# Designing a minibinder for the NAC68 NAC domain

This site on the NAC domain of Arabidopsis thaliana NAC domain-containing protein 68 mixes aromatic and aliphatic side chains with charged groups and exposed loop backbone. A binder has to cover the greasy parts without stranding polar groups away from water.

Target sequence: GLIGYRFSPTGEEVINHYLKNKLLGKYWLVDEAISEINILSHKPSKDLPKLARIQSEDLEWYFFSPIEYTNPNKMKMKRTTGSGFWKPTGVDREIRDKRGNGVVIGIKKTLVYHEGKSPHGVRTPWVMHEYHITCLPHHKRKYVVCQVKYK

Starting binder, 93 residues: DEAKVDAFADYLLRKAGLAGASRRLRRRVRRALRRIQRAFNRIDANPDDDDEIARQVRRIKREARRVIRLLGGNRNPYKILLLEAIVVFSADN

Co-folded model of the target and the binder:
């Protein structure tokens, strides 16, 4: 069989290939790698491994998810699920184009899933890296990629 | 382009432990990969024809499964093969 193969895109590939082609409607380039779900509609331990297009022994899974906001001004992203919430942690990381002058094309955010109601949740081993495209106007930024890991 | 097909075929055979594969096996792998390449070209030529795009996507998947069978039938790598084929045959120049 094919030795050493696994799905592990760089942050630059997530932005330039997966998110851009998703936004262009070129589903045939991306749908076999990354399924579309609403990340906030699912409990990670129950649902997420089953919903991923690529099943991985590395305990990580990738999804497209629509961006949801808590208010009509689209200033603050919704982070709550039915039974918990995703809590931002650490420092956001810039993602740069590997070509040209290394222009910032996206941001990688890290979140940890907590069960219960914010702010009094119980921390779980579920971690998500959330990839945002930033090289397009805000109204065109309809999706993120969620790289979900069980640690 | 024919060079991309040849290079990708050799890469897949090497990764499958089949670097010494017969000319017949190499030809069969190359032929399946050319069908995949042509399917991507047809999608690019017909960007607004949803039915044609769907037909060519099904063809790509069928030929990718054929390549996996030729390489020894490991079911786990077929999705990775599809992802690699997408990169090789649809990459921007």
């Amino acid at each position: 069989g094919l030795i050493g193969y696994r799905f592990s895109p760089t942050g630059e590939e997530v932005i330039n290939h997966y998110l851009k082609n998703k936004l262009l409607g070129k589903y045939w380039l991306v749908d076999e790698a990354i399924s579309e779900i609403n990340i906030l509609s699912h409990k990670p331990s129950k649902d997420l491994p089953k919903l991923a297009r690529i099943q991985s022994e590395d305990l990580e899974w990738y999804f497209f998810s629509p961006i949801e906001y808590t208010n009509p001004n689209k200033m603050k992203m919704k982070r709550t699920t039915g039974s918990g919430f995703w809590k931002p942690t650490g420092v956001d990381r810039e993602i740069r184009d590997k070509r040209g002058n290394g222009v910032v094309i996206g941001i990688k955010k890290t979140l940890v899933y907590h069960e219960g109601k914010s702010p009094h949740g119980v921390r779980t081993p579920w971690v998500m890296h959330e990839y945002h495209i930033t090289c397009l106007p805000h109204h065109k930024r309809k999706y993120v990629v969620c790289q979900v890991k069980y640690k | 382009d024919e060079a991309k097909v040849d290079a990708f075929a050799d890469y897949l055979l090497r990764k499958a432990g089949l670097a010494g594969a017969s000319r017949r096996l190499r030809r069969r792998v190359r032929r399946a990969l050319r069908r995949i390449q042509r399917a991507f070209n047809r999608i690019d030529a017909n960007p607004d024809d949803d039915d044609e795009i769907a037909r060519q996507v099904r063809r790509i998947k069928r030929e990718a499964r054929r390549v996996i069978r030729l390489l020894g039938g490991n079911r786990n790598p077929y999705k990775i093969l599809l992802l690699e084929a997408i990169v090789v045959f649809s990459a921007d120049n």

All structures and binding outcomes here come from computed models of the complex, and none is measured. Each design is made from the parent sequence, the best one so far, and compared with it.

## Binder helix 4 and its neighbors

The first design substitutes N to R at position 76, P to Q at 77, L to K at 82 and V to A at 88, all in helix 4. The starting binder has no reliable placement on the target, so the old contacts are unknown. In this mutant, predicted binding is diminished. It cannot be placed reliably either, which leaves the loss unexplained, and the parent sequence stays.

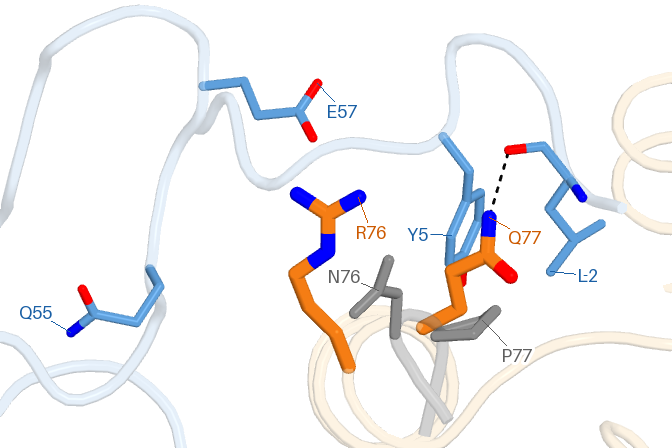
Binder substitutions P to Q at 77 and N to R at 76, with old side chains gray, new ones orange, and target L2, Y5, Q55 and E57 blue. Dashes in these pictures mark polar contacts in a single prediction; some don't hold up in repeat predictions, and the text doesn't count them.

The next design substitutes K to A at position 61 in helix 3, L to R at 82 and I to M at 86 in helix 4, and S to V at 90 in the following loop, again with no known contacts. Introduced together, they compromise predicted affinity. The binding mode remains unresolved, and none is kept.

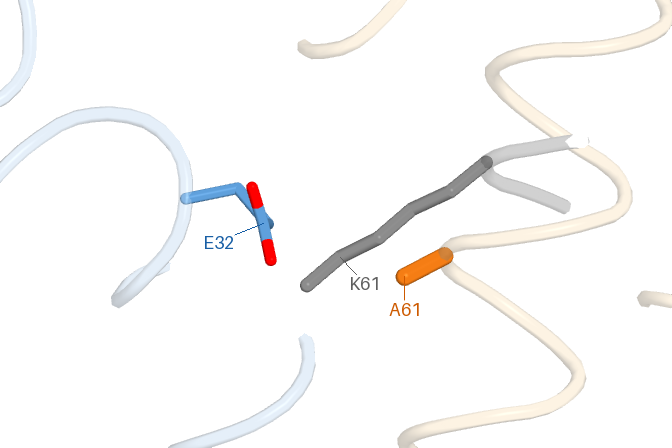
Binder K to A at 61, with target E32.

Another design pairs N to T at position 74, in the loop before helix 4, with P to W at 77. Neither old residue has an assignable partner. The change seems to help predicted binding greatly, and this becomes the parent sequence. The binder now sits in a defined position, with W77 against target L2 and Y5, while its T74 makes no consistent contact. Replacing proline may improve the start of the helix or its fit to the target, although this design does not separate the two substitutions.

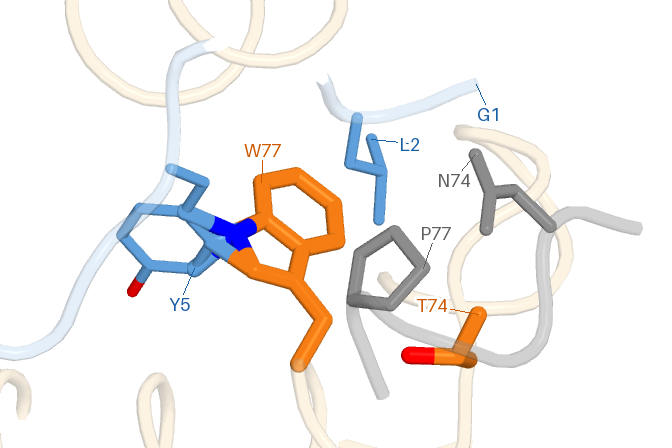
Binder P to W at 77 and N to T at 74, with target G1, L2 and Y5.

## Around target L2, Y5 and Q55

Four substitutions come together next: L to Y at position 12 in helix 1, K to L at 61, W to Y at 77 and L to I at 81. Binder L12 and W77 lie against target Y5, with W77 also reaching target L2, and binder L81 grazes the same tyrosine. Binder K61 rests on target L29 and forms a salt bridge with target E32. This binder is predicted to hold the target far more loosely and is dropped. Its placement becomes uncertain. Losing the salt bridge or crowding target Y5 could each be responsible.

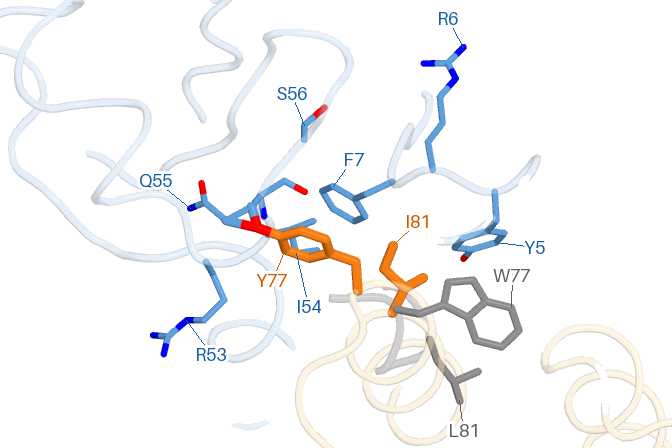
Binder W to Y at 77 and L to I at 81, with target Y5, R6, F7, R53, I54, Q55 and S56.

On its own, W to D at position 77 replaces the large ring on target L2 and Y5 with a small acid. The mutant's predicted binding is slightly enhanced, and it becomes the parent sequence. Binder D77 keeps both contacts and hydrogen bonds to the backbone of target L2, while binder Y78 gains a hydrogen bond to target E32. These bonds may contribute, but the safer inference is that the position does not need a bulky ring.

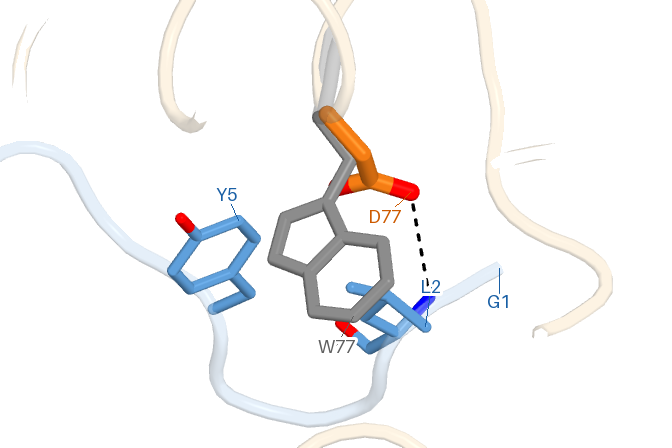
Binder W to D at 77, with target G1, L2 and Y5.

The following design substitutes T to S at position 74, R to E at 75, N to R at 76 and L to K at 82. In the binder, T74 brushes target G1, R75 has no regular partner, N76 contacts target I54 and Q55 and bonds to the latter's backbone, and L82 rests on target E32. Once introduced, the set gives a lower predicted affinity and is not kept. Binder R76 bonds to the backbone of target Y5 and Q55, and binder K82 forms a salt bridge with target E32. However, binder Y78 loses target E32, and binder K79 loses target A33. The new polar contacts may not repay the disturbed packing.

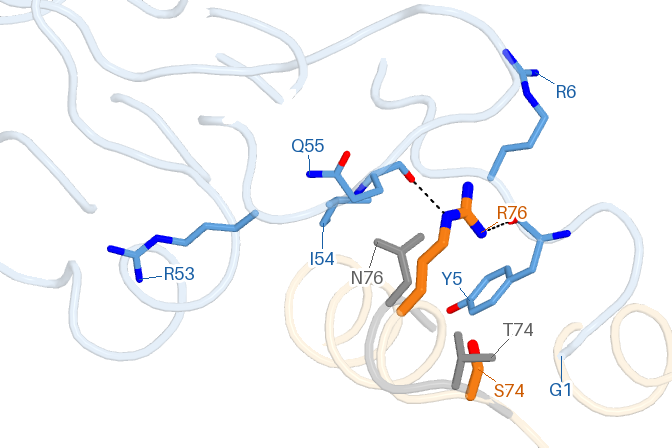
Binder N to R at 76 and T to S at 74, with target G1, Y5, R6, R53, I54 and Q55.

## Binder helix 1, position 77 and the tail

Next come K to E at position 15, A to S at 19, T to N at 74 and D to P at 77. Binder K15 lies along target G4 and Y5 and hydrogen bonds to the backbone of target I3 and G4. Binder A19 has no stable contact, while T74 and D77 meet the target's N-terminus as before. The change seems to hurt predicted binding badly and is discarded. No dependable placement survives. Proline lacks a backbone NH and could distort helix 4, but the charge reversal at 15 is also a plausible cause.

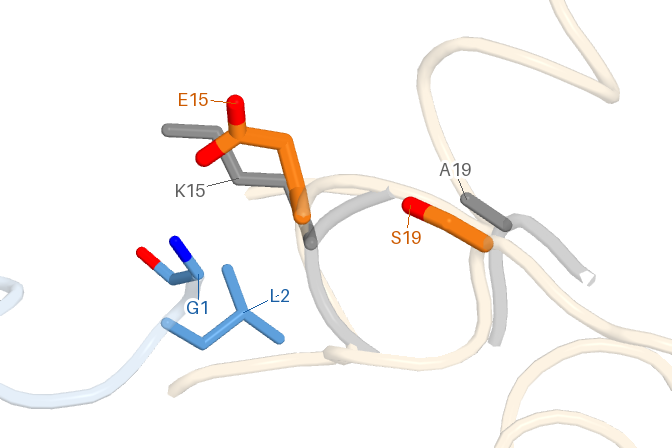
Binder K to E at 15 and A to S at 19, with the old binder overlaid on the new pose beside target G1 and L2.

In the binder's tail, D to S at position 92 alters a residue whose backbone bonds to target R99. This binder is expected to bind about as well as the parent sequence, which is retained. Binder S92 only skims target N16 and R99, suggesting that the acid contributes little.

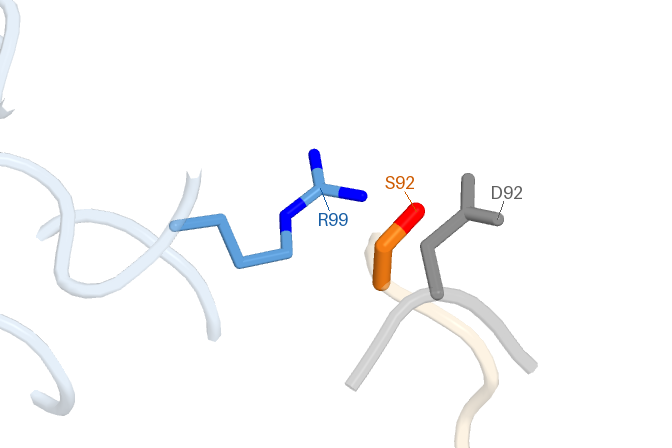
Binder D to S at 92, with target R99.

Substituting D to E at position 77 lengthens the acid that contacts target L2 and Y5. Predicted binding is roughly preserved in the mutant, and aspartate stays. Binder E77 keeps the bond to the target L2 backbone and also reaches target G1. Target E32 trades its hydrogen bond with binder Y78 for a salt bridge with binder R65. There appears to be room for the extra methylene.

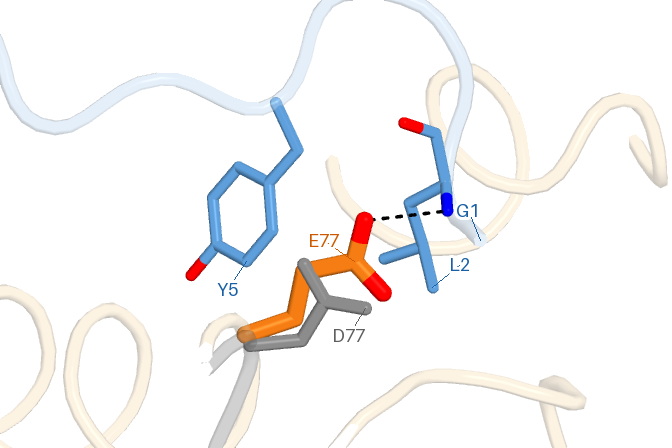
Binder D to E at 77, with target G1, L2 and Y5.

A broader design substitutes L to I at position 12, N to Q at 76, D to I at 77 and D to L at 92. The old residues contact, respectively, target Y5, I54 and Q55, L2 and Y5, and R99. Introduced together, these severely compromise predicted affinity, and none is carried forward. The model no longer settles on a placement. Isoleucine's branching near the backbone may suit these helical positions poorly, or glutamine may misplace the amide at 76, but no cause is isolated.

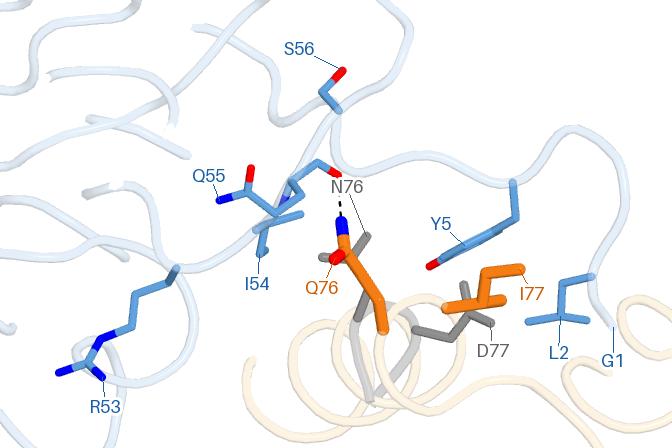
Binder N to Q at 76 and D to I at 77, with target G1, L2, Y5, R53, I54, Q55 and S56.

## Binder helix 4 between target Y5 and E32

The next design substitutes F to H at position 8, T to N at 74, K to L at 79 and L to F at 81. Binder F8 has no persistent contact, and binder T74 and L81 only graze target G1 and Y5, respectively. Binder K79 lies against target A33, R53 and I54 and bonds to the R53 backbone. The change seems to help predicted binding slightly, and all four enter the parent sequence. Binder L79 gives up that bond but adds target E32 to its packing, and binder F81 sits against target Y5. Positions 8 and 74 stay peripheral, so better nonpolar packing is the likely explanation.

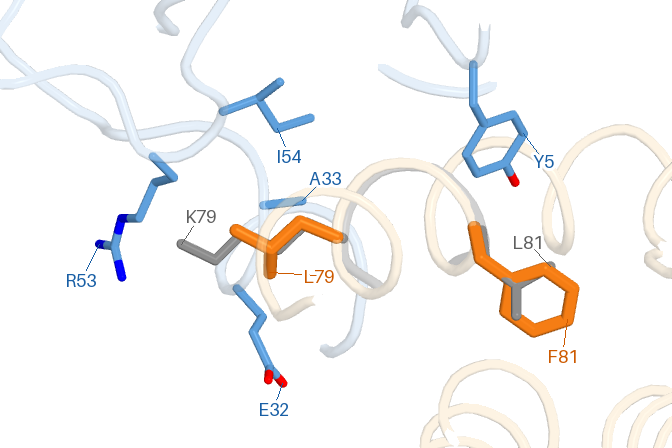
Binder K to L at 79 and L to F at 81, with target Y5, E32, A33, R53 and I54.

Substituting D to F at position 77 replaces an acid that now contacts target G1, L2 and Y5 and bonds to the L2 backbone. This binder is predicted to bind much like the parent sequence, which stands. The ring covers the same residues without the hydrogen bond, so that bond appears dispensable.

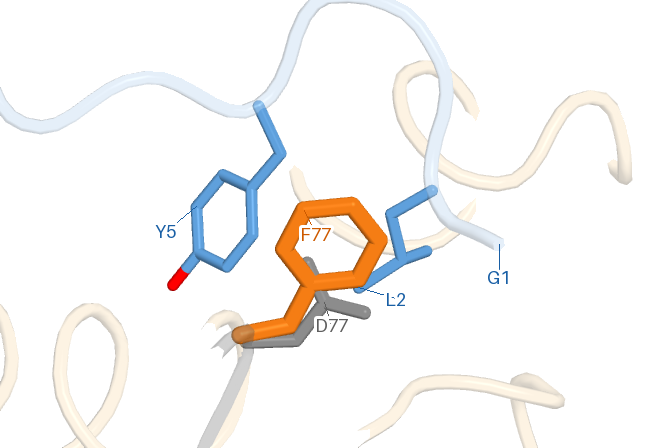
Binder D to F at 77, with target G1, L2 and Y5.

Substituting L to K at position 79 restores lysine where leucine meets target E32, A33, R53 and I54. The mutant's predicted binding is diminished, and leucine stays. Lysine regains the bond to the target R53 backbone, but both it and binder Y78 lose contact with target E32. This isolates a preference for leucine, probably because it fills the patch without putting a positive charge beside target R53.

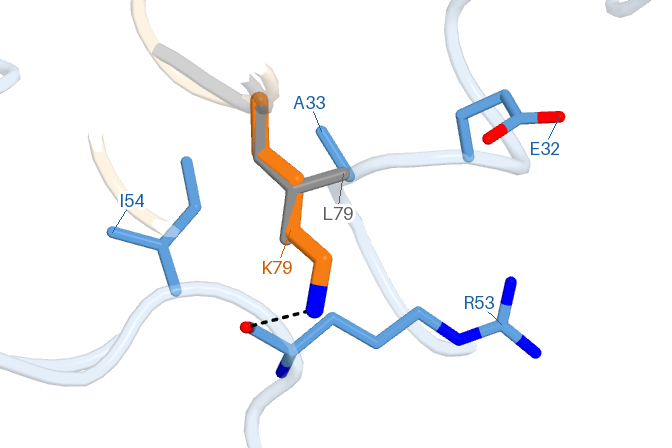
Binder L to K at 79, with target E32, A33, R53 and I54.

Substituting D to Q at position 77 puts a neutral amide where the acid meets target G1, L2 and Y5. With glutamine introduced, predicted affinity is about conserved, and the parent sequence is unchanged. Binder Q77 still contacts target L2 and Y5 and bonds to the L2 backbone, so negative charge seems unnecessary.

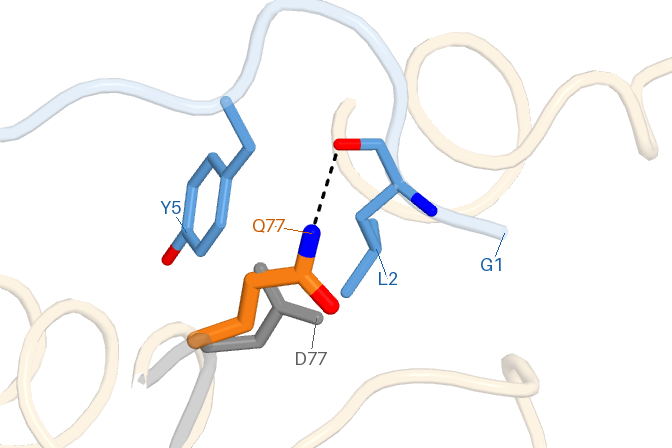
Binder D to Q at 77, with target G1, L2 and Y5.

## The whole interface

The best design carries H8, D77, L79 and F81, with position 74 back at its original asparagine. It is predicted to bind far better than the start, through a confidently modelled interface.

Final sequence: DEAKVDAHADYLLRKAGLAGASRRLRRRVRRALRRIQRAFNRIDANPDDDDEIARQVRRIKREARRVIRLLGGNRNDYLIFLLEAIVVFSADN

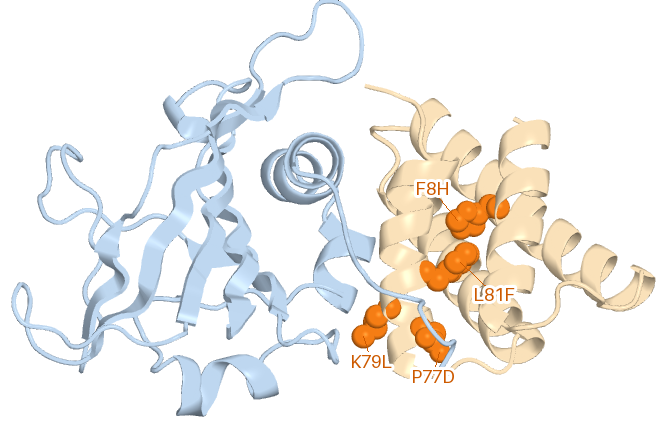
The final complex, with the target pale blue, the binder pale orange and side chains that differ from the start as orange spheres.

The predictions favor a largely nonpolar face on binder helix 4. Its I80, L83, I86 and V87 cover a surface including target F7, Y18, L29 and V30, while binder Y11, L12, F81 and E84 surround target Y5. Helix 3 covers target W28 and L29. Polar links join binder K15 to target G4, binder K61 to target E32 and binder N76 to target Q55. None of these binder residues is tested alone.

The clearest preference is for leucine over lysine at binder position 79. Position 77 accepts D, E, Q or F about equally, with W slightly behind, and all of them contact target L2 and Y5. Position 92 tolerates serine. On the weaker evidence of combined substitutions, the predictions favor avoiding proline or isoleucine at 77 and positive charge at 82, and keeping binder L12, K15, K61 and N76.